Student: The target is ribosomal protein bL21 from Ehrlichia canis: MFAVVETGGKQYKVKEQDVIRIEKLNASVGEEVTLSNVIALTDVNNNIVFTQSATVTASVLEQCRNDKIIIFKKKRRKNYRRKNGHRQYMTVLRVIKINNME

The starting antibody Fv, numbered sequentially along each chain, is: VH: EVQLVESGGGLVKPGGSLRLSCAASGFTLNAHSDHWVRQTPEKRLEWVATISYPEGKTYFPDSVKGRFTISRDNAKNSLYLQMNSLRAEDTAVYYCARLVLVYDGNLVRTTDVWGQGTTVTVSS VL: DIVMTQTPLSLSVTPGQPASISCKSSQRFFDSDGNTYLNWYLQKPGQSPQLLIYYISNRYSGVPDRFSGSGSGTDFTLKISRVEAEDVGVYYCMQDTFFPLTFGGGTKVEIK

Here is the predicted structure of the unmutated complex.
């Protein structure tokens, strides 16, 4: 069984033991978090299963910062600084259980 | 599936001690903060203790502070309440309960699962 | 300590009719991030409390949509749009923002 979780403007199709990276959550490593915005459940054949009360239990594996594009191009003659880093804070989760409360 | 089961209640004389146990199944206890809550014979609910995750800090109301301690045993997936210097007013049904984090665009907490309770009677 | 006062103490309702339960706190109880943690529980006869509503208005998983919570500041309300026989029991509000955590005195709901 798979769940489609929507968070941070993105959708994640997950099954038990999947590892996903989402926007930062203020939770400790090892702490369990329930993701409540489950928009769909699907079986292995991609058939939609009813989702009125579905949730996903996940464990926090890591709190990290993904490095993004670091752009440097400057004229060598000038004092210049390293330029734009684009950093996003992320929480890494392991899916523990998909809960379906029909 | 997610379940908490309390045990260790009984009859004890004032000044006595009891240790309550709370066995968790269907989830890992050492991934949550946890509470003990009691229900008096008058049906009032009173918070008794909290142990935080991950720091393991403990919190108590003044009515039990210094007499009760709360702990976890991760190997047994169990929560404990040690009650010393018991008084008649400690007579209650004692529940353990888990705190859960819930995220739907905002990360919030609640206490979602309670055990069935174990009865403690403190009487001469 | 934050005192939670529920009214009414008991409520007798004809099946299918609405019910409304008030919970008032002695003071506001929001944390430094502005979060107010107000929960509602139902204790059915012979059972332990079960979560209905958390964070003022969020319905817990599996709870029927006839239950709704609302409020702000110090005034909070649980509504049951159409009371059913299975809704009988004692309802409690709880504040979970500041220690000591405190509960309302309970509201007994019966079918007449």
């Amino acid at each position: 069984m798979f769940a489609v979780v929507e968070t941070g403007g993105k959708q994640y199709k997950v099954k038990e033991q999947d590892v996903i990276r989402i926007e930062k959550l203020n939770a400790s490593v090892g702490e369990e978090v329930t993701l409540s915005n489950v928009i769909a459940l699907t079986d292995v054949n991609n058939n939609i299963v009813f989702t009125q009360s579905a949730t996903v239990t996940a464990s926090v594996l890591e709190q990290c910062r993904n490095d993004k594009i670091i752009i440097f191009k400057k004229k060598r003659r000038k004092n210049y600084r390293r330029k734009n880093g684009h950093r996003q804070y992320m929480t890494v989760l392991r899916v523990i259980k998909i809960n379906n409360m029909e | 599936e997610v379940q908490l089961v309390e045990s260790g209640g009984g009859l004890v004389k004032p000044g006595g001690s009891l240790r309550l146990s709370c066995a968790a199944s269907g989830f890992t206890l050492n991934a949550h903060s946890d509470h003990w809550v009691r229900q008096t014979p008058e049906k009032r609910l009173e918070w008794v203790a909290t142990i935080s995750y991950p720091e393991g800090k403990t919190y108590f109301p003044d009515s039990v502070k210094g007499r009760f301690t709360i702990s976890r045993d991760n190997a047994k997936n169990s929560l404990y309440l040690q009650m010393n210097s018991l008084r008649a007013e400690d007579t209650a049904v004692y529940y353990c309960a888990r705190l859960v984090l819930v995220y739907d665009g905002n990360l919030v907490r609640t206490t979602d699962v309670w055990g069935q309770g174990t009865t403690v009677t403190v009487s001469s | 300590d934050i005192v939670m006062t529920q009214t009414p103490l008991s409520l007798s309702v004809t099946p299918g009719q609405p019910a409304s339960i008030s919970c008032k706190s002695s003071q506001r109880f929001f944390d430094s991030d502005g979060n107010t943690y107000l929960n509602w529980y139902l204790q059915k006869p012979g059972q332990s409390p079960q979560l209905l509503i958390y964070y003022i208005s969020n319905r817990y998983s599996g709870v029927p949509d006839r239950f709704s919570g609302s409020g702000s500041g110090t005034d909070f309300t649980l509504k049951i749009s159409r009371v059913e026989a299975e809704d009988v029991g004692v309802y409690y509000c709880m504040q979970d923002t500041f220690f000591p955590l405190t509960f309302g005195g309970g509201t007994k709901v019966e079918i007449k």

Where do they meet?

Tutor: Mainly along the target's strands and loops from Glu23 to Asn37. Heavy CDR3 pairs its backbone with target Thr34 and Ser36, while heavy CDR1 and CDR2 cover target Ser28 to Glu32. All structures and binding outcomes here are computed, so experiments might disagree.

Student: The first design swaps heavy tyrosine 53 to serine. The tyrosine rests against target Gly30 and Glu31 and hydrogen-bonds to the Val29 backbone. Does this variant bind more tightly than the start?

Tutor: No, less tightly, by prediction. Serine only grazes target Glu31. Heavy Tyr103 and Leu107 gain contacts, but these apparently cannot replace the ring's packing and hydrogen bond.

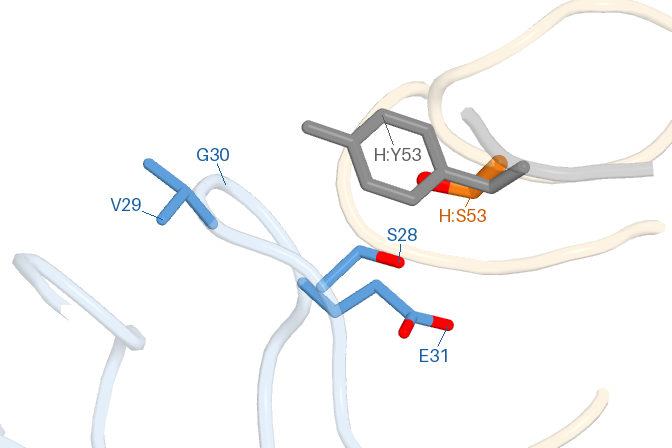
Heavy tyrosine 53 to serine near target Ser28 to Glu31, with the old side chain gray, the new orange and the target blue. The close-ups each come from a single predicted structure, whose polar contacts are dashed; only those that persist from model to model count as bonds in the text.

Student: Next are heavy alanine 31 to arginine, histidine 32 to arginine and aspartate 104 to asparagine. On the target, the alanine contacts Glu31 and Glu32, the histidine hydrogen-bonds to Glu32, and the aspartate brushes Ser36. How does this look for binding?

Tutor: Poor; predicted binding deteriorates. Heavy Arg31 bonds to the target Gly30 backbone, heavy Arg32 forms a salt bridge with target Glu32, and heavy Asn104 meets target Asn37. Light Ser61 loses its bond to target Ser53. Burying flexible, charged arginines may cost more than it returns.

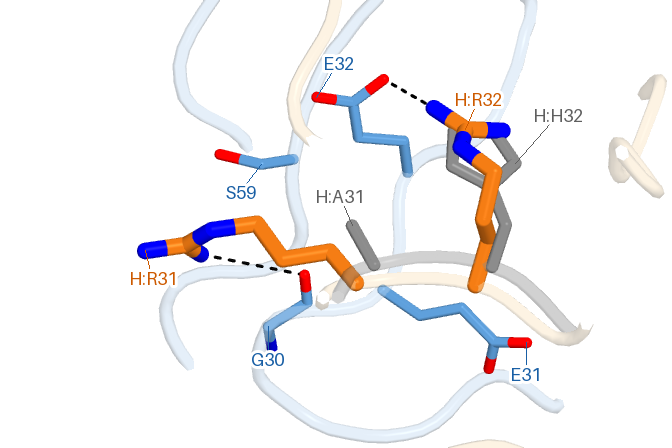
Heavy alanine 31 and histidine 32 to arginine, near target Gly30, Glu31 and Glu32.

Student: Take heavy tyrosine 53 to asparagine, aspartate 104 to asparagine and leucine 107 to serine. The leucine lies against target Asn26. Does this design at least match the start?

Tutor: No, it is predicted to fall slightly short. All three new residues make only faint contact. Heavy Arg109 gains a salt bridge with target Glu31 and a bond to the Asn26 backbone, perhaps offsetting some lost packing.

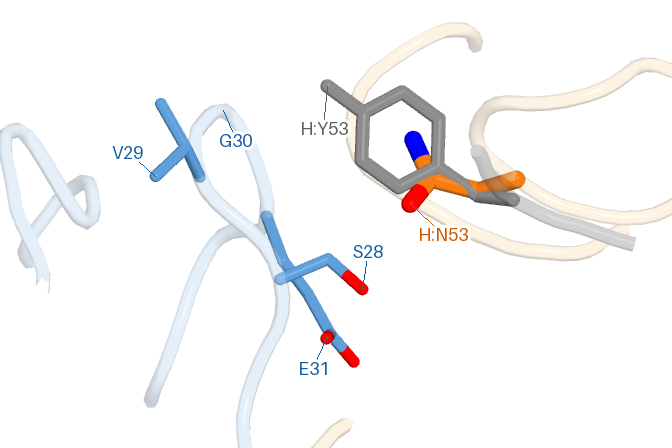
Heavy tyrosine 53 to asparagine, near target Ser28 to Glu31.

Student: Is binding worse or better with heavy proline 54 to methionine, valine 102 to isoleucine and aspartate 104 to asparagine? The proline sits against target Ser28, and the valine skims target Thr34 and Ser36.

Tutor: Worse, in the prediction. Methionine settles on target Gly30, while the other two make little contact. Heavy Tyr53 shifts from target Val29 and Gly30 to Ser28, suggesting that the two large neighbors compete for space.

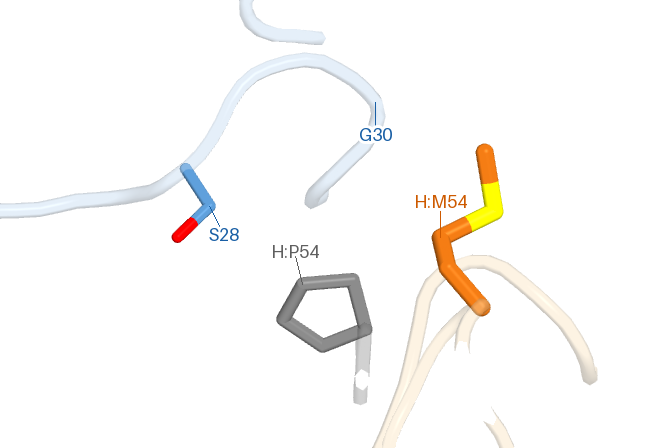
Heavy proline 54 to methionine, near target Ser28 and Gly30.

Student: What is the expected outcome of heavy leucine 101 to lysine, valine 102 to tryptophan and tyrosine 103 to glutamine? The leucine contacts target Glu31 and Val33. The tyrosine lies on target Leu25 and Leu35 and hydrogen-bonds to Glu23.

Tutor: Greatly diminished binding is predicted. No reliable arrangement emerges, so the new contacts are unknown. Polar replacements plausibly suit this hydrophobic patch poorly, though no single swap can be blamed.

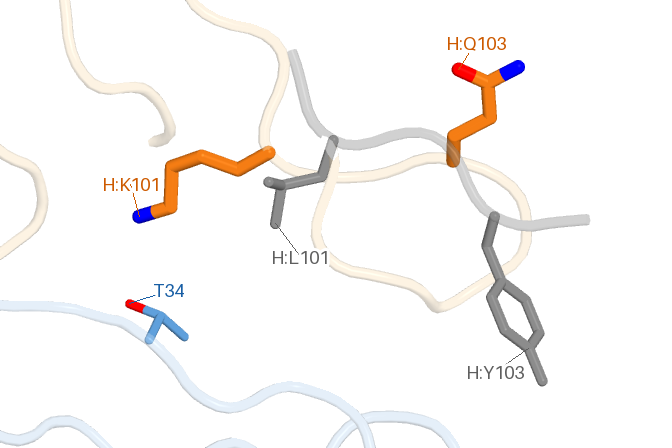
Heavy tyrosine 103 to glutamine and leucine 101 to lysine near target Thr34, with the old binder overlaid on the new pose.

Student: With heavy tyrosine 53 to asparagine alone, beside target Gly30 and Glu31, is binding tighter than at the start?

Tutor: No, it is modelled as less tight. Asparagine scarcely reaches those residues and lacks the bond to target Val29, which likely explains the drop.

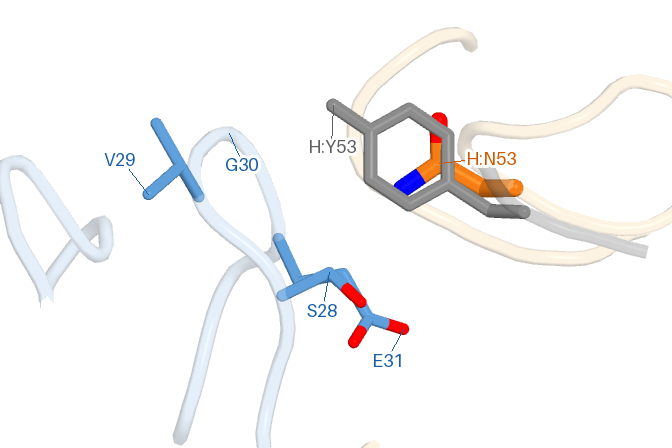
Heavy tyrosine 53 to asparagine, beside target Ser28 to Glu31.

Student: How does combining heavy tyrosine 53 to serine, proline 54 to methionine and aspartate 104 to asparagine look? The originals touch target Ser28 to Glu31 and, faintly, Ser36.

Tutor: Promising: predicted binding improves, and this becomes the best design so far. On the target, serine hydrogen-bonds to Glu31, methionine covers Gly30 and asparagine rests against Asn37. Each swap also appears in a losing design, so context matters. Small serine may leave room for methionine to lie against the glycine's exposed backbone.

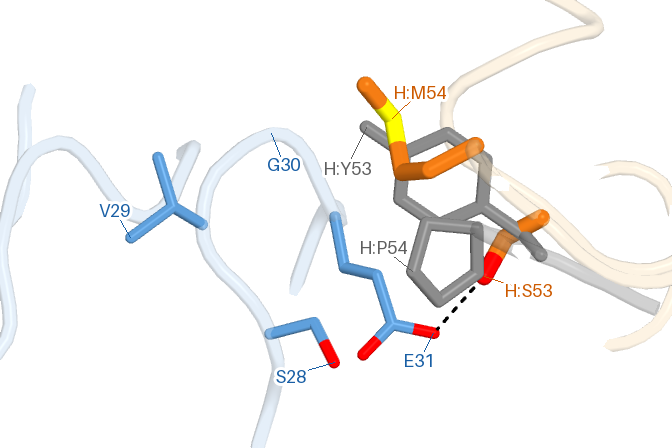
Heavy tyrosine 53 to serine and proline 54 to methionine, near target Ser28 to Glu31.

Student: On that design come heavy histidine 32 to lysine, heavy tyrosine 103 to leucine and light serine 61 to isoleucine. The first two originals bond to target Glu32 and Glu23, respectively; the serine brushes target Ser53 and Met101. Is this at least as good?

Tutor: No, it is predicted to fall far short, with no trustworthy placement on the target. Losing the aromatic ring and both hydrogen bonds may contribute.

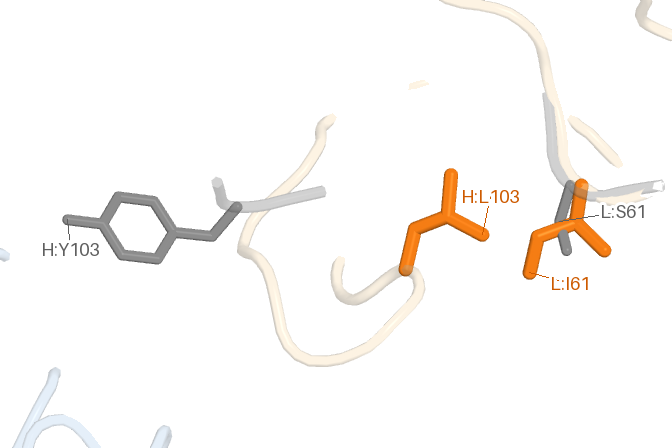
Heavy tyrosine 103 to leucine and light serine 61 to isoleucine, with the old binder overlaid on the new pose.

Student: Is binding worse or better with heavy methionine 54 to lysine, valine 102 to isoleucine and leucine 107 to aspartate? The methionine and leucine contact target Gly30 and Asn26, and the valine grazes Thr34 and Ser36.

Tutor: Far worse, by prediction, and the pose is too uncertain to read. Two hydrophobic side chains become charged, and the aspartate may be especially unwelcome on this glutamate-rich surface.

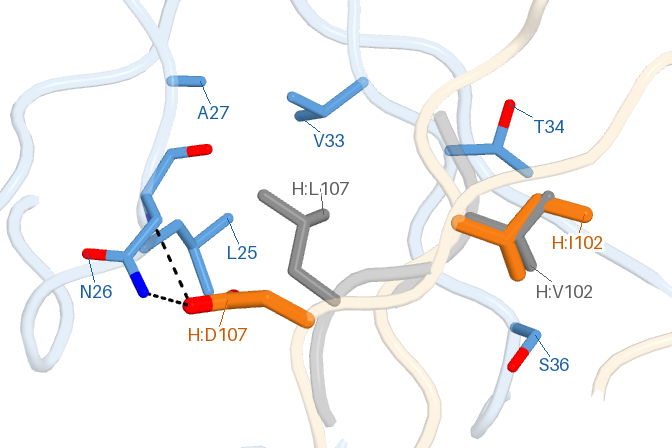
Heavy leucine 107 to aspartate and valine 102 to isoleucine, near target Leu25, Asn26, Val33 and Thr34.

Student: What is expected from heavy valine 102 to isoleucine, heavy threonine 111 to isoleucine and light phenylalanine 30 to valine? The valine skims target Thr34 and Ser36; the others make no lasting contact.

Tutor: Binding is predicted to improve, so all three carry forward. Contacts stay essentially the same and do not explain the gain or show which swap matters.

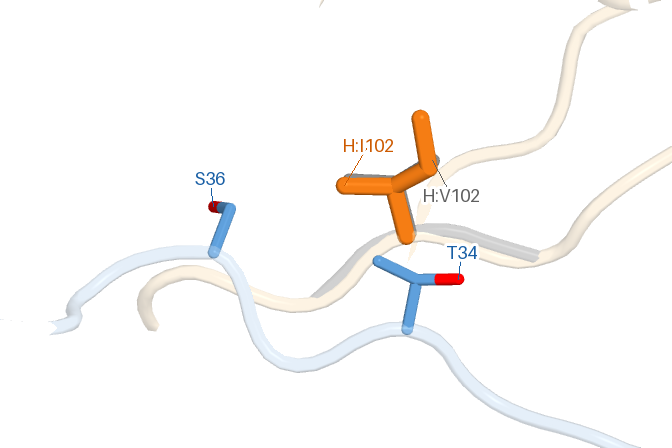
Heavy valine 102 to isoleucine, near target Thr34 and Ser36.

Student: Heavy asparagine 30 to serine changes a residue without stable target contact. Does it bind more tightly than the best design so far?

Tutor: No, about as tightly in the prediction, so the swap is not kept. Serine also stays clear, and a new salt bridge from heavy Glu1 to target Lys97 brings no evident benefit.

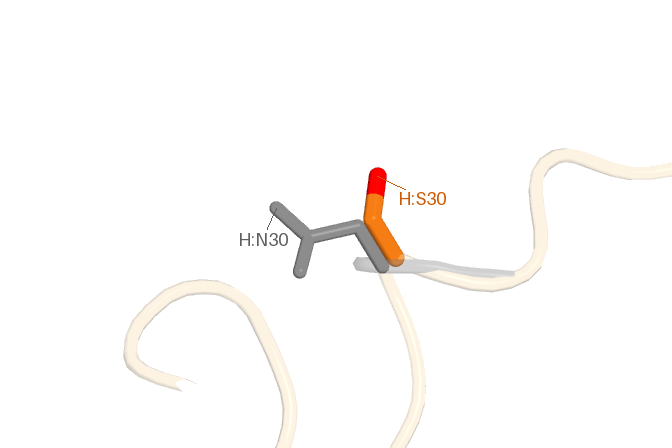
Heavy asparagine 30 to serine.

Student: How do heavy methionine 54 to proline, valine 100 to isoleucine and leucine 107 to aspartate look? On the target, the originals cover Gly30, brush Thr34 and contact Asn26, respectively.

Tutor: Poor; predicted binding deteriorates sharply, leaving no dependable pose. Both designs with heavy Asp107 fare badly, which casts suspicion on that charge without isolating it.

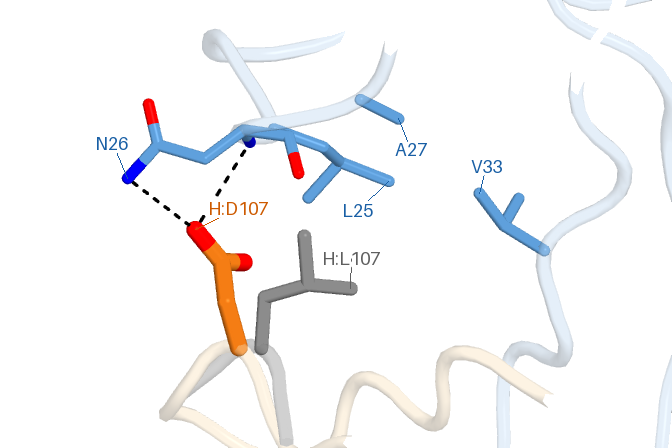
Heavy leucine 107 to aspartate, near target Leu25, Asn26, Ala27 and Val33.

Student: Consider heavy serine 53 to asparagine, heavy methionine 54 to proline and light phenylalanine 98 to tyrosine. The heavy pair holds target Glu31 and Gly30; the phenylalanine has no consistent contact. Does this at least equal the best design so far?

Tutor: No, its predicted binding falls short. Asparagine only grazes target Gly30 and Glu31, proline returns to target Ser28, and heavy Asn104 loses its packing against target Asn37. Breaking up the serine and methionine pair is the likely cost.

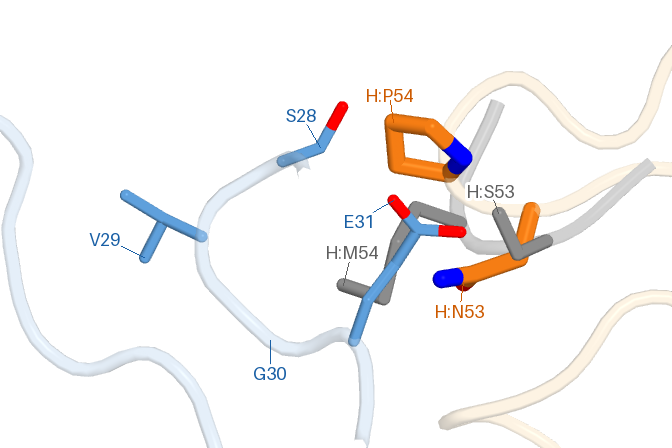
Heavy methionine 54 to proline and serine 53 to asparagine, near target Ser28 to Glu31.

Student: Is binding worse or better with heavy alanine 31 to tyrosine? The alanine nestles against target Glu31 and Glu32, pairing backbones with the latter.

Tutor: Far worse, as computed. Tyrosine keeps the backbone bond but trades target Glu31 for Gly30. Its bulk may crowd the loop where heavy Met54 already sits.

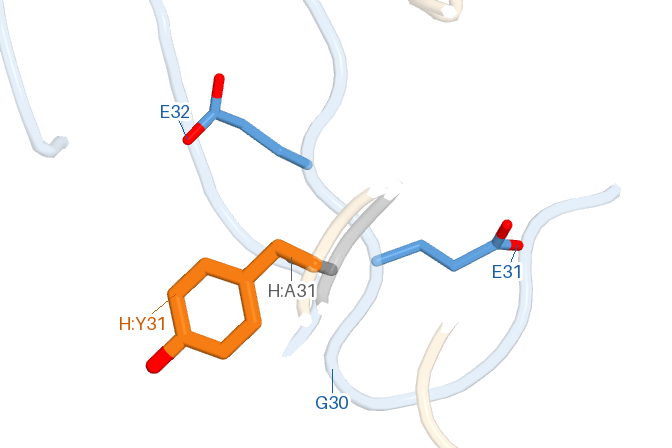
Heavy alanine 31 to tyrosine, near target Gly30, Glu31 and Glu32.

Student: What is the expected outcome of heavy aspartate 34 to asparagine, at a position without persistent target contact?

Tutor: Binding is expected to improve slightly, and the swap is kept. Asparagine makes no lasting contact either, so contacts offer no explanation. Removing a negative charge might help against an acidic site.

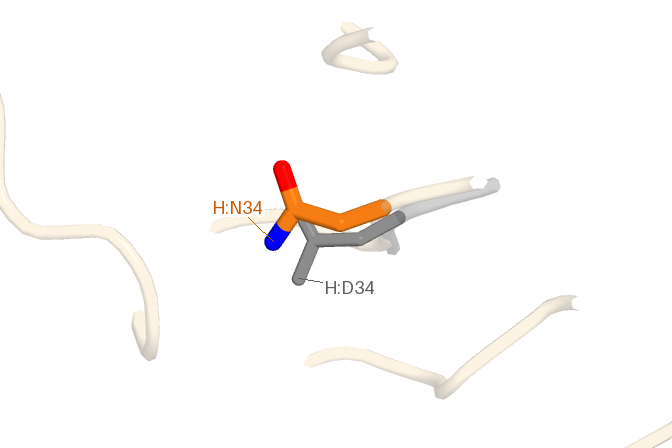
Heavy aspartate 34 to asparagine.

Student: Heavy tyrosine 103 to phenylalanine alters the residue touching target Glu23, Leu25 and Leu35. Does it bind more tightly than the best design so far?

Tutor: No, less tightly, by prediction. Phenylalanine keeps the leucine contacts and backbone bonds but loses target Glu23, and heavy Asn104 slips off target Asn37. This suggests that the hydroxyl's bond to the glutamate matters.

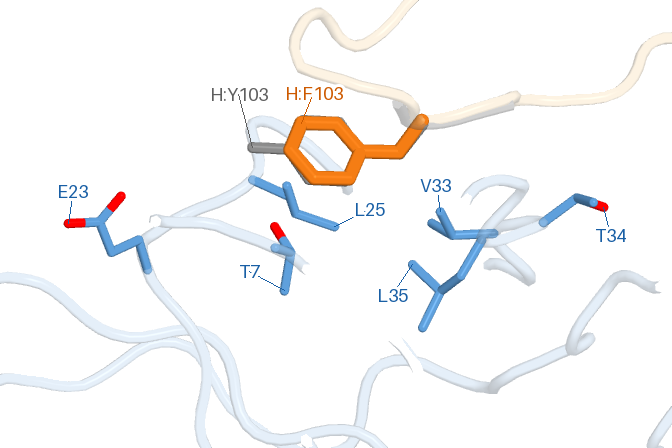
Heavy tyrosine 103 to phenylalanine, near target Glu23, Leu25 and Leu35.

Student: Which design is best overall?

Tutor: The one carrying heavy Asn34, Ser53, Met54, Ile102, Asn104 and Ile111 with light Val30. It is predicted to bind far better than the start: VH: EVQLVESGGGLVKPGGSLRLSCAASGFTLNAHSNHWVRQTPEKRLEWVATISSMEGKTYFPDSVKGRFTISRDNAKNSLYLQMNSLRAEDTAVYYCARLVLIYNGNLVRTIDVWGQGTTVTVSS VL: DIVMTQTPLSLSVTPGQPASISCKSSQRFVDSDGNTYLNWYLQKPGQSPQLLIYYISNRYSGVPDRFSGSGSGTDFTLKISRVEAEDVGVYYCMQDTFFPLTFGGGTKVEIK

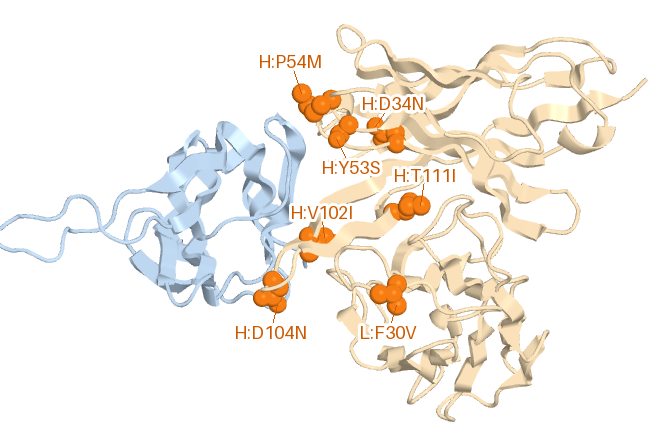
The final complex, with the target pale blue, the binder pale orange and side chains changed from the start as orange spheres.

Student: So what does this target want from a binder?

Tutor: The predictions favor a heavy CDR3 that pairs backbones with target Thr34 and Ser36. Heavy Tyr103 supplies a ring for target Leu25 and Leu35 and a hydroxyl for Glu23. Around it, hydrophobic heavy Leu101 and Leu107 meet target Val33 and Asn26, and neutral heavy Asn104 meets target Asn37.

Along target Gly30 to Glu32, they favor small heavy Ala31, hydrogen-bonding heavy His32, and heavy Ser53 together with Met54. They disfavor bulk at heavy 31, shrinking heavy 53 alone and removing the hydroxyl at heavy 103. Less certainly, since those swaps come in groups, they disfavor added charges at the packing positions, particularly aspartate at heavy 107.